# Redesigning an antibody Fv against a HicB family protein

The target is a HicB family protein from bacteria.

Target sequence: MSFTAVYEPAAEGGFTCWVEEIPAAISEGDTIEEAESNLMNALKLVLECQRELSDQTRSPASLKRSLELAAA

Starting antibody, heavy and light variable domains, each numbered sequentially: VH: DVQLVESGGGLVQPGGSRKLSCAASGFTFRTSFMHWVRQAPEKGLEWVAYIWNGTDTEYYADTVKGRFTISRDNPKNTLFLQMTSLRSEDTAMYYCARMNLFVVVFKRSREVWGAGTTVTVSS VL: DIQLTQSPASLAVSLGQRVTISCRASESVTLLDHNFLQWYQQKPGQPPKLLIYAASNLASGVPARFSGSGSGTDFSLNIHPVEEDDIAMYFCQQDLLFSITFGGGTKLEIK

Modelled complex:
């Protein structure tokens, strides 16, 4: 499974970028290469923030299991 | 040029309602995290709410949850804050801001703040 | 919500001196070695301005005499040498876990 990065020239210069599947992962850069590097870091942080938030709000009675999607 | 302009403030009675607007220009609005931050007279900053890409992406401070609604009109580059059940402690300067979360490396700050609009809740 | 406690609440210093402002979080604001902690400056009659992001990174256009440090729950903003233009309120801010809080602020004056 992979994610889709979208890059768009920004009105203020450089590029704005985001992950189509996880829109909260938004970043920017002066070049596409810089924007991509920043976006990879933002995506990792967004996913970890979501996991941590789930850990904090989950009922003590809840059960957690790992899910793995089959490779395409 | 990058600009945020708030409007819609004014005097309102307790229990009343007010809708604030923020007009954005000079940056890509639809992909920006947009915020309302308020500051009571001679007090510190209090984050109110943000929205990041339309419906179901809104987050609110506990102090306003259930009373305030943040929304955006991306085609019109406009952010809104609908306030209801206003209380005296809601009296503040309300700032509109563009503020991206999850910033790891930032060669250029693209954070933008408006000059604010004042809401006064008084009998 | 994560509470941020700033100290001191106010201070007055002479030009050229060093100022250190502290921000303590009620719980860690560090995740994956990223510090979700910013510093803002607000001059009288103006909106806030970002100074430092992710604890230690200087925002664009901010003079090098500003610096930030810390991790976990304890963070500091340092100004050296202090100049007259630095008269302002200073706020720390955290944005961990999709929530945002600000510290209570620190008023800096020149005596």
């Amino acid at each position: 499974m992979s994610f889709t990065a979208v890059y768009e020239p920004a009105a203020e210069g450089g590029f704005t970028c985001w992950v189509e599947e996880i829109p909260a992962a938004i970043s920017e850069g002066d070049t596409i290469e810089e924007a991509e590097s920043n976006l990879m870091n933002a995506l990792k942080l967004v996913l970890e923030c979501q996991r941590e938030l789930s850990d904090q709000t989950r009922s003590p009675a809840s059960l957690k299991r790992s899910l793995e999607l089959a490779a395409a | 040029d990058v600009q945020l302009v708030e409007s819609g403030g004014g005097l309102v009675q307790p229990g009343g309602s007010r809708k604030l607007s923020c007009a954005a220009s000079g940056f890509t609005f639809r992909t920006s995290f947009m915020h309302w931050v308020r500051q009571a007279p001679e007090k510190g900053l209090e984050w109110v709410a943000y929205i990041w890409n339309g419906t179901d992406t809104e987050y609110y401070a506990d102090t306003v949850k259930g009373r305030f609604t943040i929304s955006r009109d991306n085609p019109k580059n406009t952010l809104f804050l609908q306030m209801t059940s206003l209380r005296s402690e809601d009296t503040a300067m309300y700032y509109c801001a563009r503020m991206n979360l999850f910033v790891v490396v930032f060669k250029r700050s693209r954070e933008v703040w408006g000059a604010g609009t004042t809401v006064t809740v008084s009998s | 919500d994560i509470q941020l406690t700033q100290s001191p609440a106010s201070l007055a210093v002479s030009l050229g001196q060093r100022v250190t402002i502290s921000c303590r979080a009620s719980e860690s604001v560090t995740l994956l070695d990223h510090n979700f902690l910013q510093w803002y400056q607000q001059k009288p009659g103006q909106p806030p301005k970002l100074l430092i992001y992710a604890a230690s990174n200087l925002a664009s256009g901010v003079p090098a005499r500003f610096s930030g440090s810390g991790s976990g729950t304890d963070f500091s903003l340092n100004i050296h040498p202090v100049e007259e233009d630095d008269i302002a309120m200073y706020f720390c801010q955290q944005d961990l876990l999709f929530s945002i809080t600000f510290g209570g602020g620190t008023k800096l004056e020149i005596k």

Every structure and every change in binding described here was computed, not measured, so whether any of these designs really binds is unknown.

**Trial 1.** The first mutation was T31I in heavy-chain CDR-H1. The complex formed by the target and the binder bearing T31I was predicted to be tighter than with the starting design, so T31I was carried forward. Heavy-chain Thr31 had rested against the target's Trp18. Ile31 kept that contact and added one with the target's Thr16. The likely reason is that a larger, greasier side chain covers more of this patch.

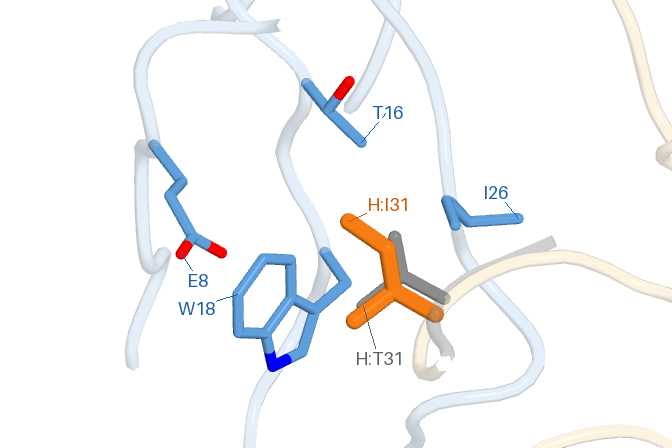
Close-up of heavy-chain T31I with the target's Glu8, Thr16, Trp18 and Ile26; the old side chain is gray, the new one orange and the target's residues blue. Each close-up shows one of several predicted models, with close polar atoms joined by dashes; some don't hold up in repeat predictions, and the text doesn't count them.

**Trial 2.** Two neighbors in light-chain CDR-L3 changed together: L97F and F98L. The interaction between the target and this double variant was predicted to suffer, and the baseline stayed as it was. Phe97 kept Leu97's contacts with the target's Cys49, Glu52 and Leu53 and also reached Gln56. Leu98, however, held none of Phe98's contacts with Val46, Cys49 and Gln50. That loss may have outweighed the gain, though the pair can't be separated.

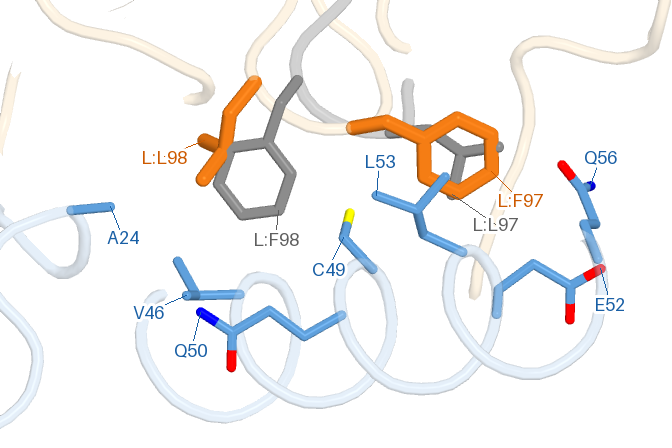
Light-chain L97F and F98L near the target's Val46, Cys49, Gln50, Glu52, Leu53 and Gln56.

**Trial 3.** Next came F102L in heavy-chain CDR-H3. With F102L in the binder, predicted affinity for the target fell, and the mutation was dropped. Phe102 had sat against the target's Leu45, Val46 and Cys49, whereas Leu102 touched only the first two. Elsewhere in the loop, Lys107 lost its salt bridge with the target's Glu34. Losing the cysteine contact probably hurt, but the wider changes may have mattered as much.

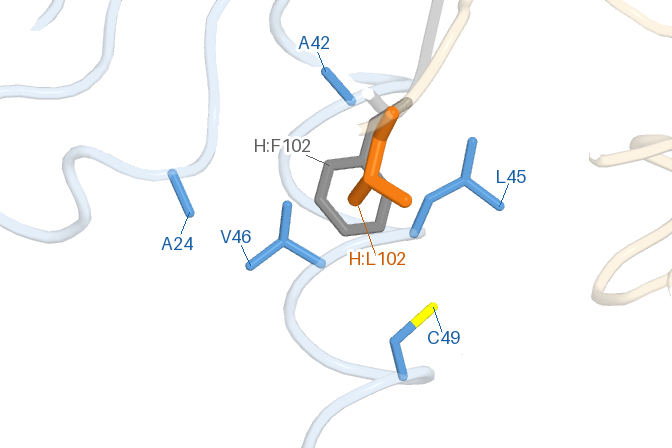
Heavy-chain F102L beside the target's Leu45, Val46 and Cys49.

**Trial 4.** This trial paired W52M in heavy-chain CDR-H2 with L32E in light-chain CDR-L1. The computed verdict on the pair was improved binding, and both mutations joined the baseline. The contacts don't readily explain it. Met52 kept Trp52's contact with the target's Ala24 but not the one with Pro23, which heavy-chain Asn53 took up instead. Glu32 lost Leu32's contacts with Lys44 and Leu45 and placed a negative charge near the target's Glu48, which would normally be unfavorable.

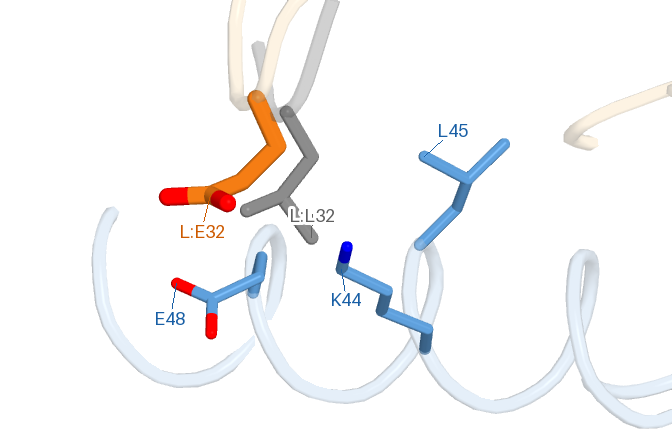
Light-chain L32E with the target's Lys44, Leu45 and Glu48.

**Trial 5.** N100W in heavy-chain CDR-H3 was combined with F98H in light-chain CDR-L3. Introducing the two together lowered the binder's predicted affinity for the target, so neither was kept. Trp100 touched the target's Ile26, just as Asn100 had. At light-chain position 98, Phe had packed against Val46, Cys49 and Gln50, while His made only faint contact with Gln50 and Leu53. The more polar ring seems a poorer match for this mostly greasy spot, though N100W may have contributed.

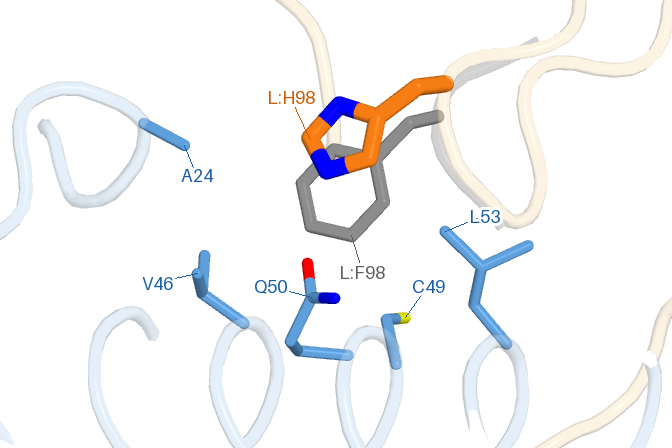
Light-chain F98H near the target's Val46, Cys49, Gln50 and Leu53.

**Trial 6.** Two heavy-chain CDR-H3 residues became leucine: V105L and R110L. The complex formed by the target and this variant was predicted to be much looser than with the baseline, which stood. Arg110 had paired with the target's Glu28 and hydrogen-bonded to Thr16 and to the backbone of Gly13 and Phe15. Val105 had packed on Glu28 and Asn38. Neither leucine could be placed reliably. Leucine has no charge and can't form hydrogen bonds through its side chain, so losing Arg110 is a plausible main cause, but not an isolated one.

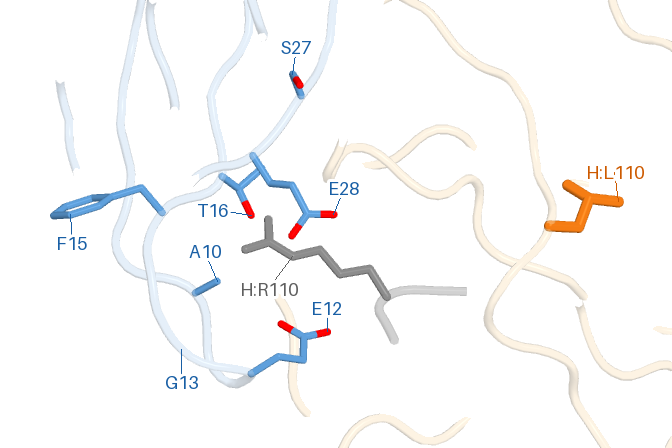
Heavy-chain R110L, laid onto the earlier design's pose, near the target's Gly13, Phe15, Thr16 and Glu28.

**Trial 7.** V105L returned, this time with F33Y in heavy-chain CDR-H1. The interaction between the target and this variant was predicted to suffer, and both mutations were set aside. Phe33 had packed on the target's Pro23, Ala24 and Ile26. Tyr33 kept Ile26 and hydrogen-bonded to the backbone of Pro23, but lost Ala24. Leu105 swapped Glu28 and Asn38 for Ala42 and Leu45. New contacts evidently didn't make up for those lost, and the blame can't be divided.

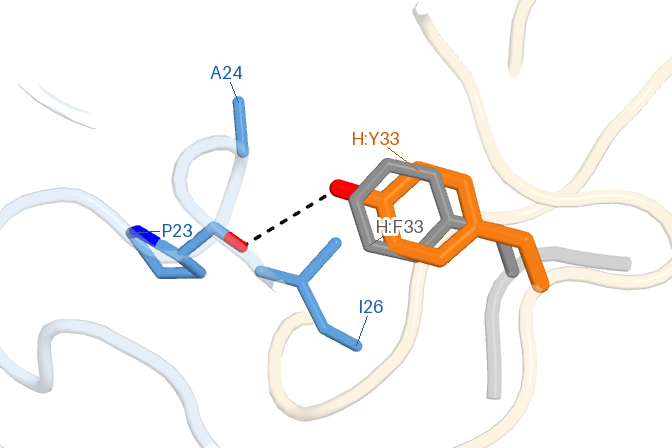
Heavy-chain F33Y with the target's Pro23, Ala24 and Ile26.

**Trial 8.** I31T, which restored the starting residue in heavy-chain CDR-H1, was tried with V105G in CDR-H3. When the two went into the binder, predicted affinity for the target fell, so Ile31 and Val105 stayed. Thr31 kept the target's Trp18 but lost Thr16, mirroring the first trial. Gly105, with no side chain to offer, lost Val105's contacts with Glu28 and Asn38. Both losses of packing could plausibly have contributed.

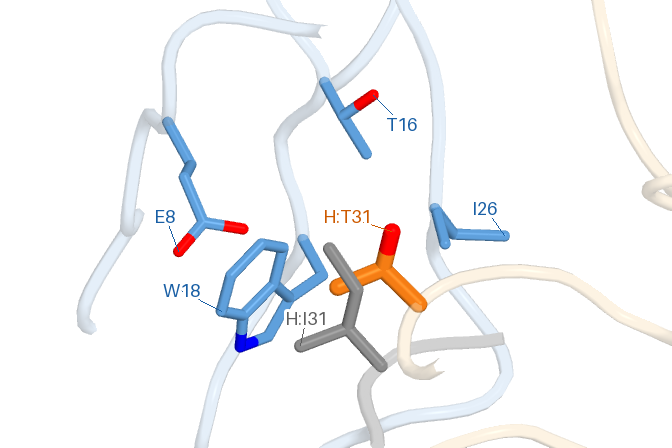
Heavy-chain I31T near the target's Glu8, Thr16, Trp18 and Ile26.

**Trial 9.** The light chain took H34F in CDR-L1 and L97M in CDR-L3. The predicted verdict on the pair was reduced binding, and the baseline was unchanged. Phe34 touched the target's Leu45, as His34 had, and Met97 kept Leu97's contacts with Cys49, Glu52 and Leu53. Neither site explains the drop. The visible losses were in the heavy chain, where Arg108 gave up its hydrogen bond to the backbone of Glu12 and its packing on Gly13.

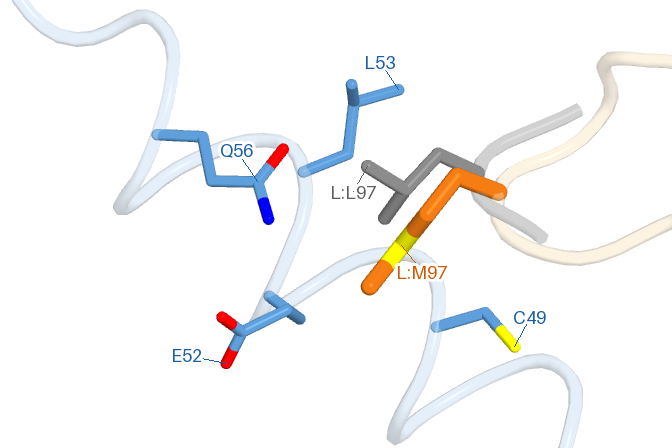
Light-chain L97M beside the target's Cys49, Glu52 and Leu53.

**Trial 10.** F106L in heavy-chain CDR-H3 was joined by F98L in light-chain CDR-L3. Together they greatly lowered the binder's predicted affinity for the target, and both were rejected. Phe106 had only grazed the target's Glu28, and Leu106 made no lasting contact. Phe98 had packed on Val46, Cys49 and Gln50, while Leu98 just brushed Gln50. Loss of the aromatic ring at position 98 is a reasonable suspect, but heavy-chain Arg108 also lost hydrogen bonds to the backbone of Glu12 and Gly13.

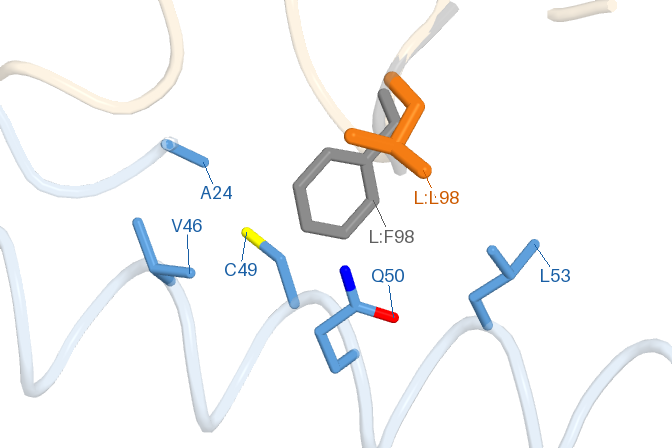
Light-chain F98L with the target's Val46, Cys49, Gln50 and Leu53.

**Trial 11.** R110L in heavy-chain CDR-H3 was tested again, now with L31V in light-chain CDR-L1. The complex was predicted to be much looser than with the baseline, which again stood. Val31 actually touched more of the target than Leu31 had, adding Leu45 and Glu52 to Glu48 and Cys49. Leu110, by contrast, replaced none of Arg110's polar contacts, and the whole pose shifted. The lost charge at position 110 is the likelier culprit, since both variants carrying R110L fared badly.

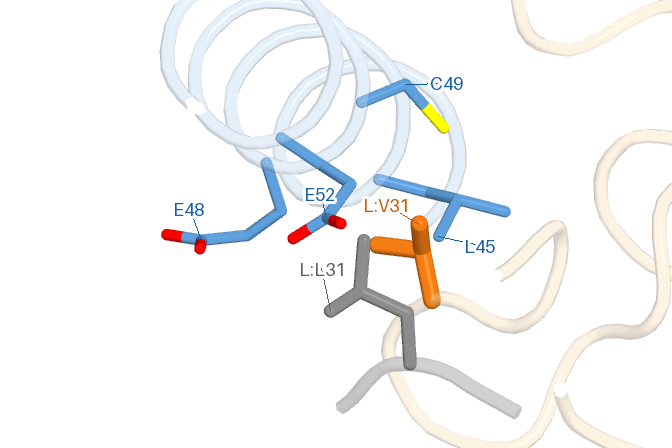
Light-chain L31V near the target's Leu45, Glu48, Cys49 and Glu52.

**Trial 12.** The light chain received E32G in CDR-L1 and, once more, L97M in CDR-L3. The interaction between the target and this variant was predicted to suffer, so Glu32 and Leu97 remained. Gly32 lost the contact Glu32 had made with the target's Glu48, along with the nearby like charge. Met97 again kept all of Leu97's contacts. Removing the like charge brought no visible benefit, and the contacts don't say which mutation did the harm.

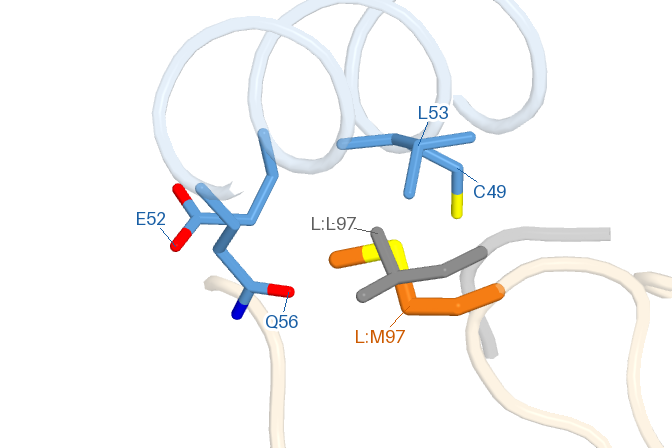
Light-chain L97M in the E32G background, with the target's Cys49, Glu52 and Leu53.

**Trial 13.** F102I in heavy-chain CDR-H3 came with L96Y in light-chain CDR-L3. When both were put into the binder, predicted affinity for the target rose, and both were carried forward. Phe102 had packed on the target's Val46 and Cys49; Ile102 kept these and added Leu45. Tyr96 only skimmed Glu52 and Gln56, much as Leu96 had skimmed Cys49. The isoleucine's fuller greasy contact is the plainer explanation, though heavy-chain Arg110 also gained a salt bridge with Glu12.

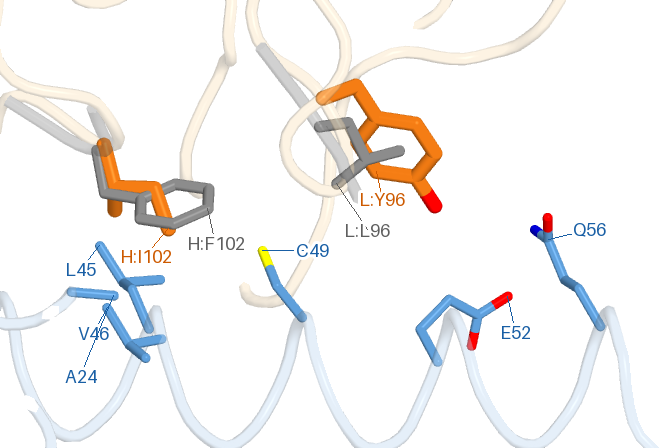
Heavy-chain F102I and light-chain L96Y with the target's Leu45, Val46, Cys49, Glu52 and Gln56.

**Trial 14.** R98K in heavy-chain CDR-H3 was paired with F36W in light-chain CDR-L1. The predicted verdict was reduced binding, and neither mutation was kept. Arg98 had formed a salt bridge with the target's Glu12. Lys98 carries the same charge but made no lasting contact. Trp36 kept Phe36's contact with Cys49 and added Leu45. The lost salt bridge is the likelier cause, though F36W was never tested alone.

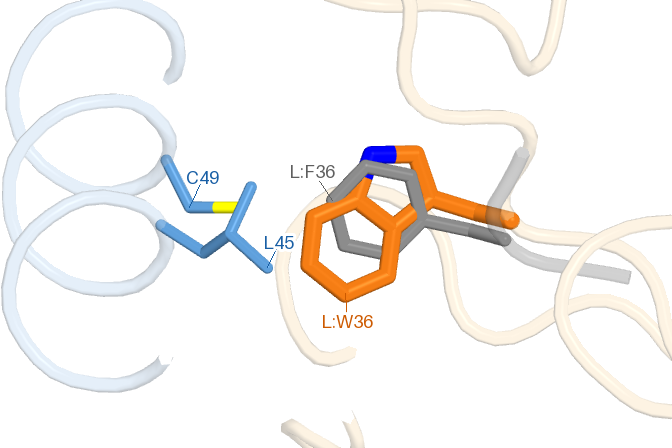
Light-chain F36W beside the target's Leu45 and Cys49.

**Trial 15.** R30Y in heavy-chain CDR-H1 was tried alone. Introducing it left the binder's predicted affinity for the target about the same, so the baseline kept Arg30. The salt bridge between Arg30 and the target's Glu8 disappeared, and Tyr30 only grazed Glu8 and Trp18. Heavy-chain Thr28 moved onto Glu8, which may have helped offset the loss.

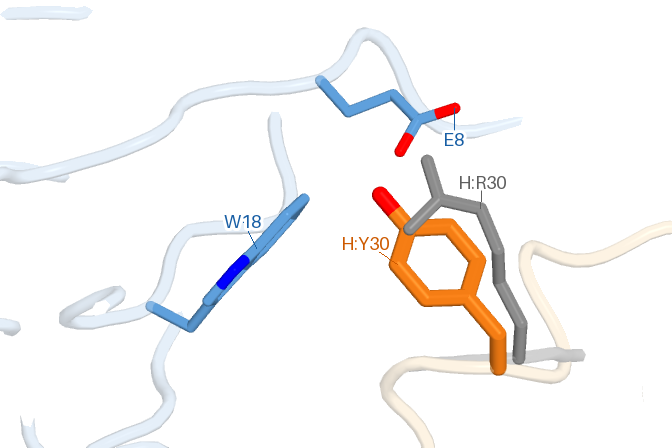
Heavy-chain R30Y near the target's Glu8 and Trp18.

**Trial 16.** T28S in heavy-chain CDR-H1 was combined with L97K in light-chain CDR-L3. The complex was predicted to be looser than with the baseline, and both were dropped. Ser28 gained a hydrogen bond to the target's Glu8. Lys97 kept Glu52 and Leu53 and hydrogen-bonded to Gln56, but lost Cys49. A charged side chain may suit that greasy contact poorly, although T28S clouds the picture.

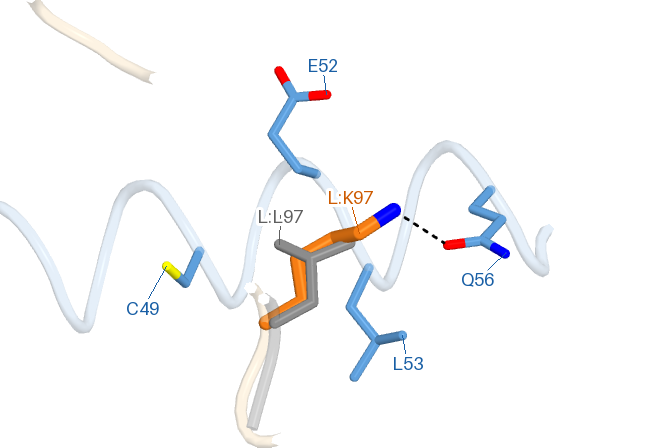
Light-chain L97K with the target's Cys49, Glu52, Leu53 and Gln56.

The best design overall was therefore the one from trial 13, carrying T31I, W52M and F102I in the heavy chain and L32E and L96Y in the light chain. It was predicted to bind far better than the starting antibody, with moderate confidence in its modelled interface.

Final antibody, heavy and light variable domains: VH: DVQLVESGGGLVQPGGSRKLSCAASGFTFRISFMHWVRQAPEKGLEWVAYIMNGTDTEYYADTVKGRFTISRDNPKNTLFLQMTSLRSEDTAMYYCARMNLIVVVFKRSREVWGAGTTVTVSS VL: DIQLTQSPASLAVSLGQRVTISCRASESVTLEDHNFLQWYQQKPGQPPKLLIYAASNLASGVPARFSGSGSGTDFSLNIHPVEEDDIAMYFCQQDYLFSITFGGGTKLEIK

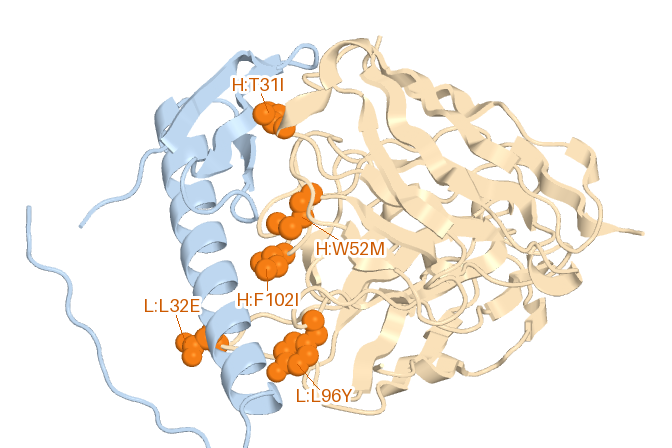
The whole final complex, with the target in pale blue, the binder in pale orange and the side chains that differ from the start as orange spheres.

## What this target wants from a binder

The predictions favor a heavy chain that matches the target's acidic residues with positive charge. Arg110, near Glu12 and Glu28, looks most important: both variants that replaced it with leucine were predicted to bind far worse, albeit with a partner mutation each time. Arginine also looks preferable to lysine at position 98, facing Glu12, while Arg30 seems replaceable.

Around these charges, the target favors snug greasy packing. Isoleucine suits heavy-chain position 31, against Thr16 and Trp18. At position 102, against Leu45, Val46 and Cys49, leucine alone did worse than phenylalanine, while isoleucine appeared in a winning pair. Valine at 105 is worth keeping, since leucine and glycine both appeared only in losing pairs.

On the light chain, the safest choices are phenylalanine at position 98, near Val46 and Cys49, and leucine at 97, near Cys49 and Leu53. Every substitution tried at either came in a losing combination. Glutamate at 32 is favored but unexplained, so it is a poor basis for a general rule. Above all, avoid trading arginine 110 for a greasy side chain, and don't assume that an added contact will raise the predicted affinity.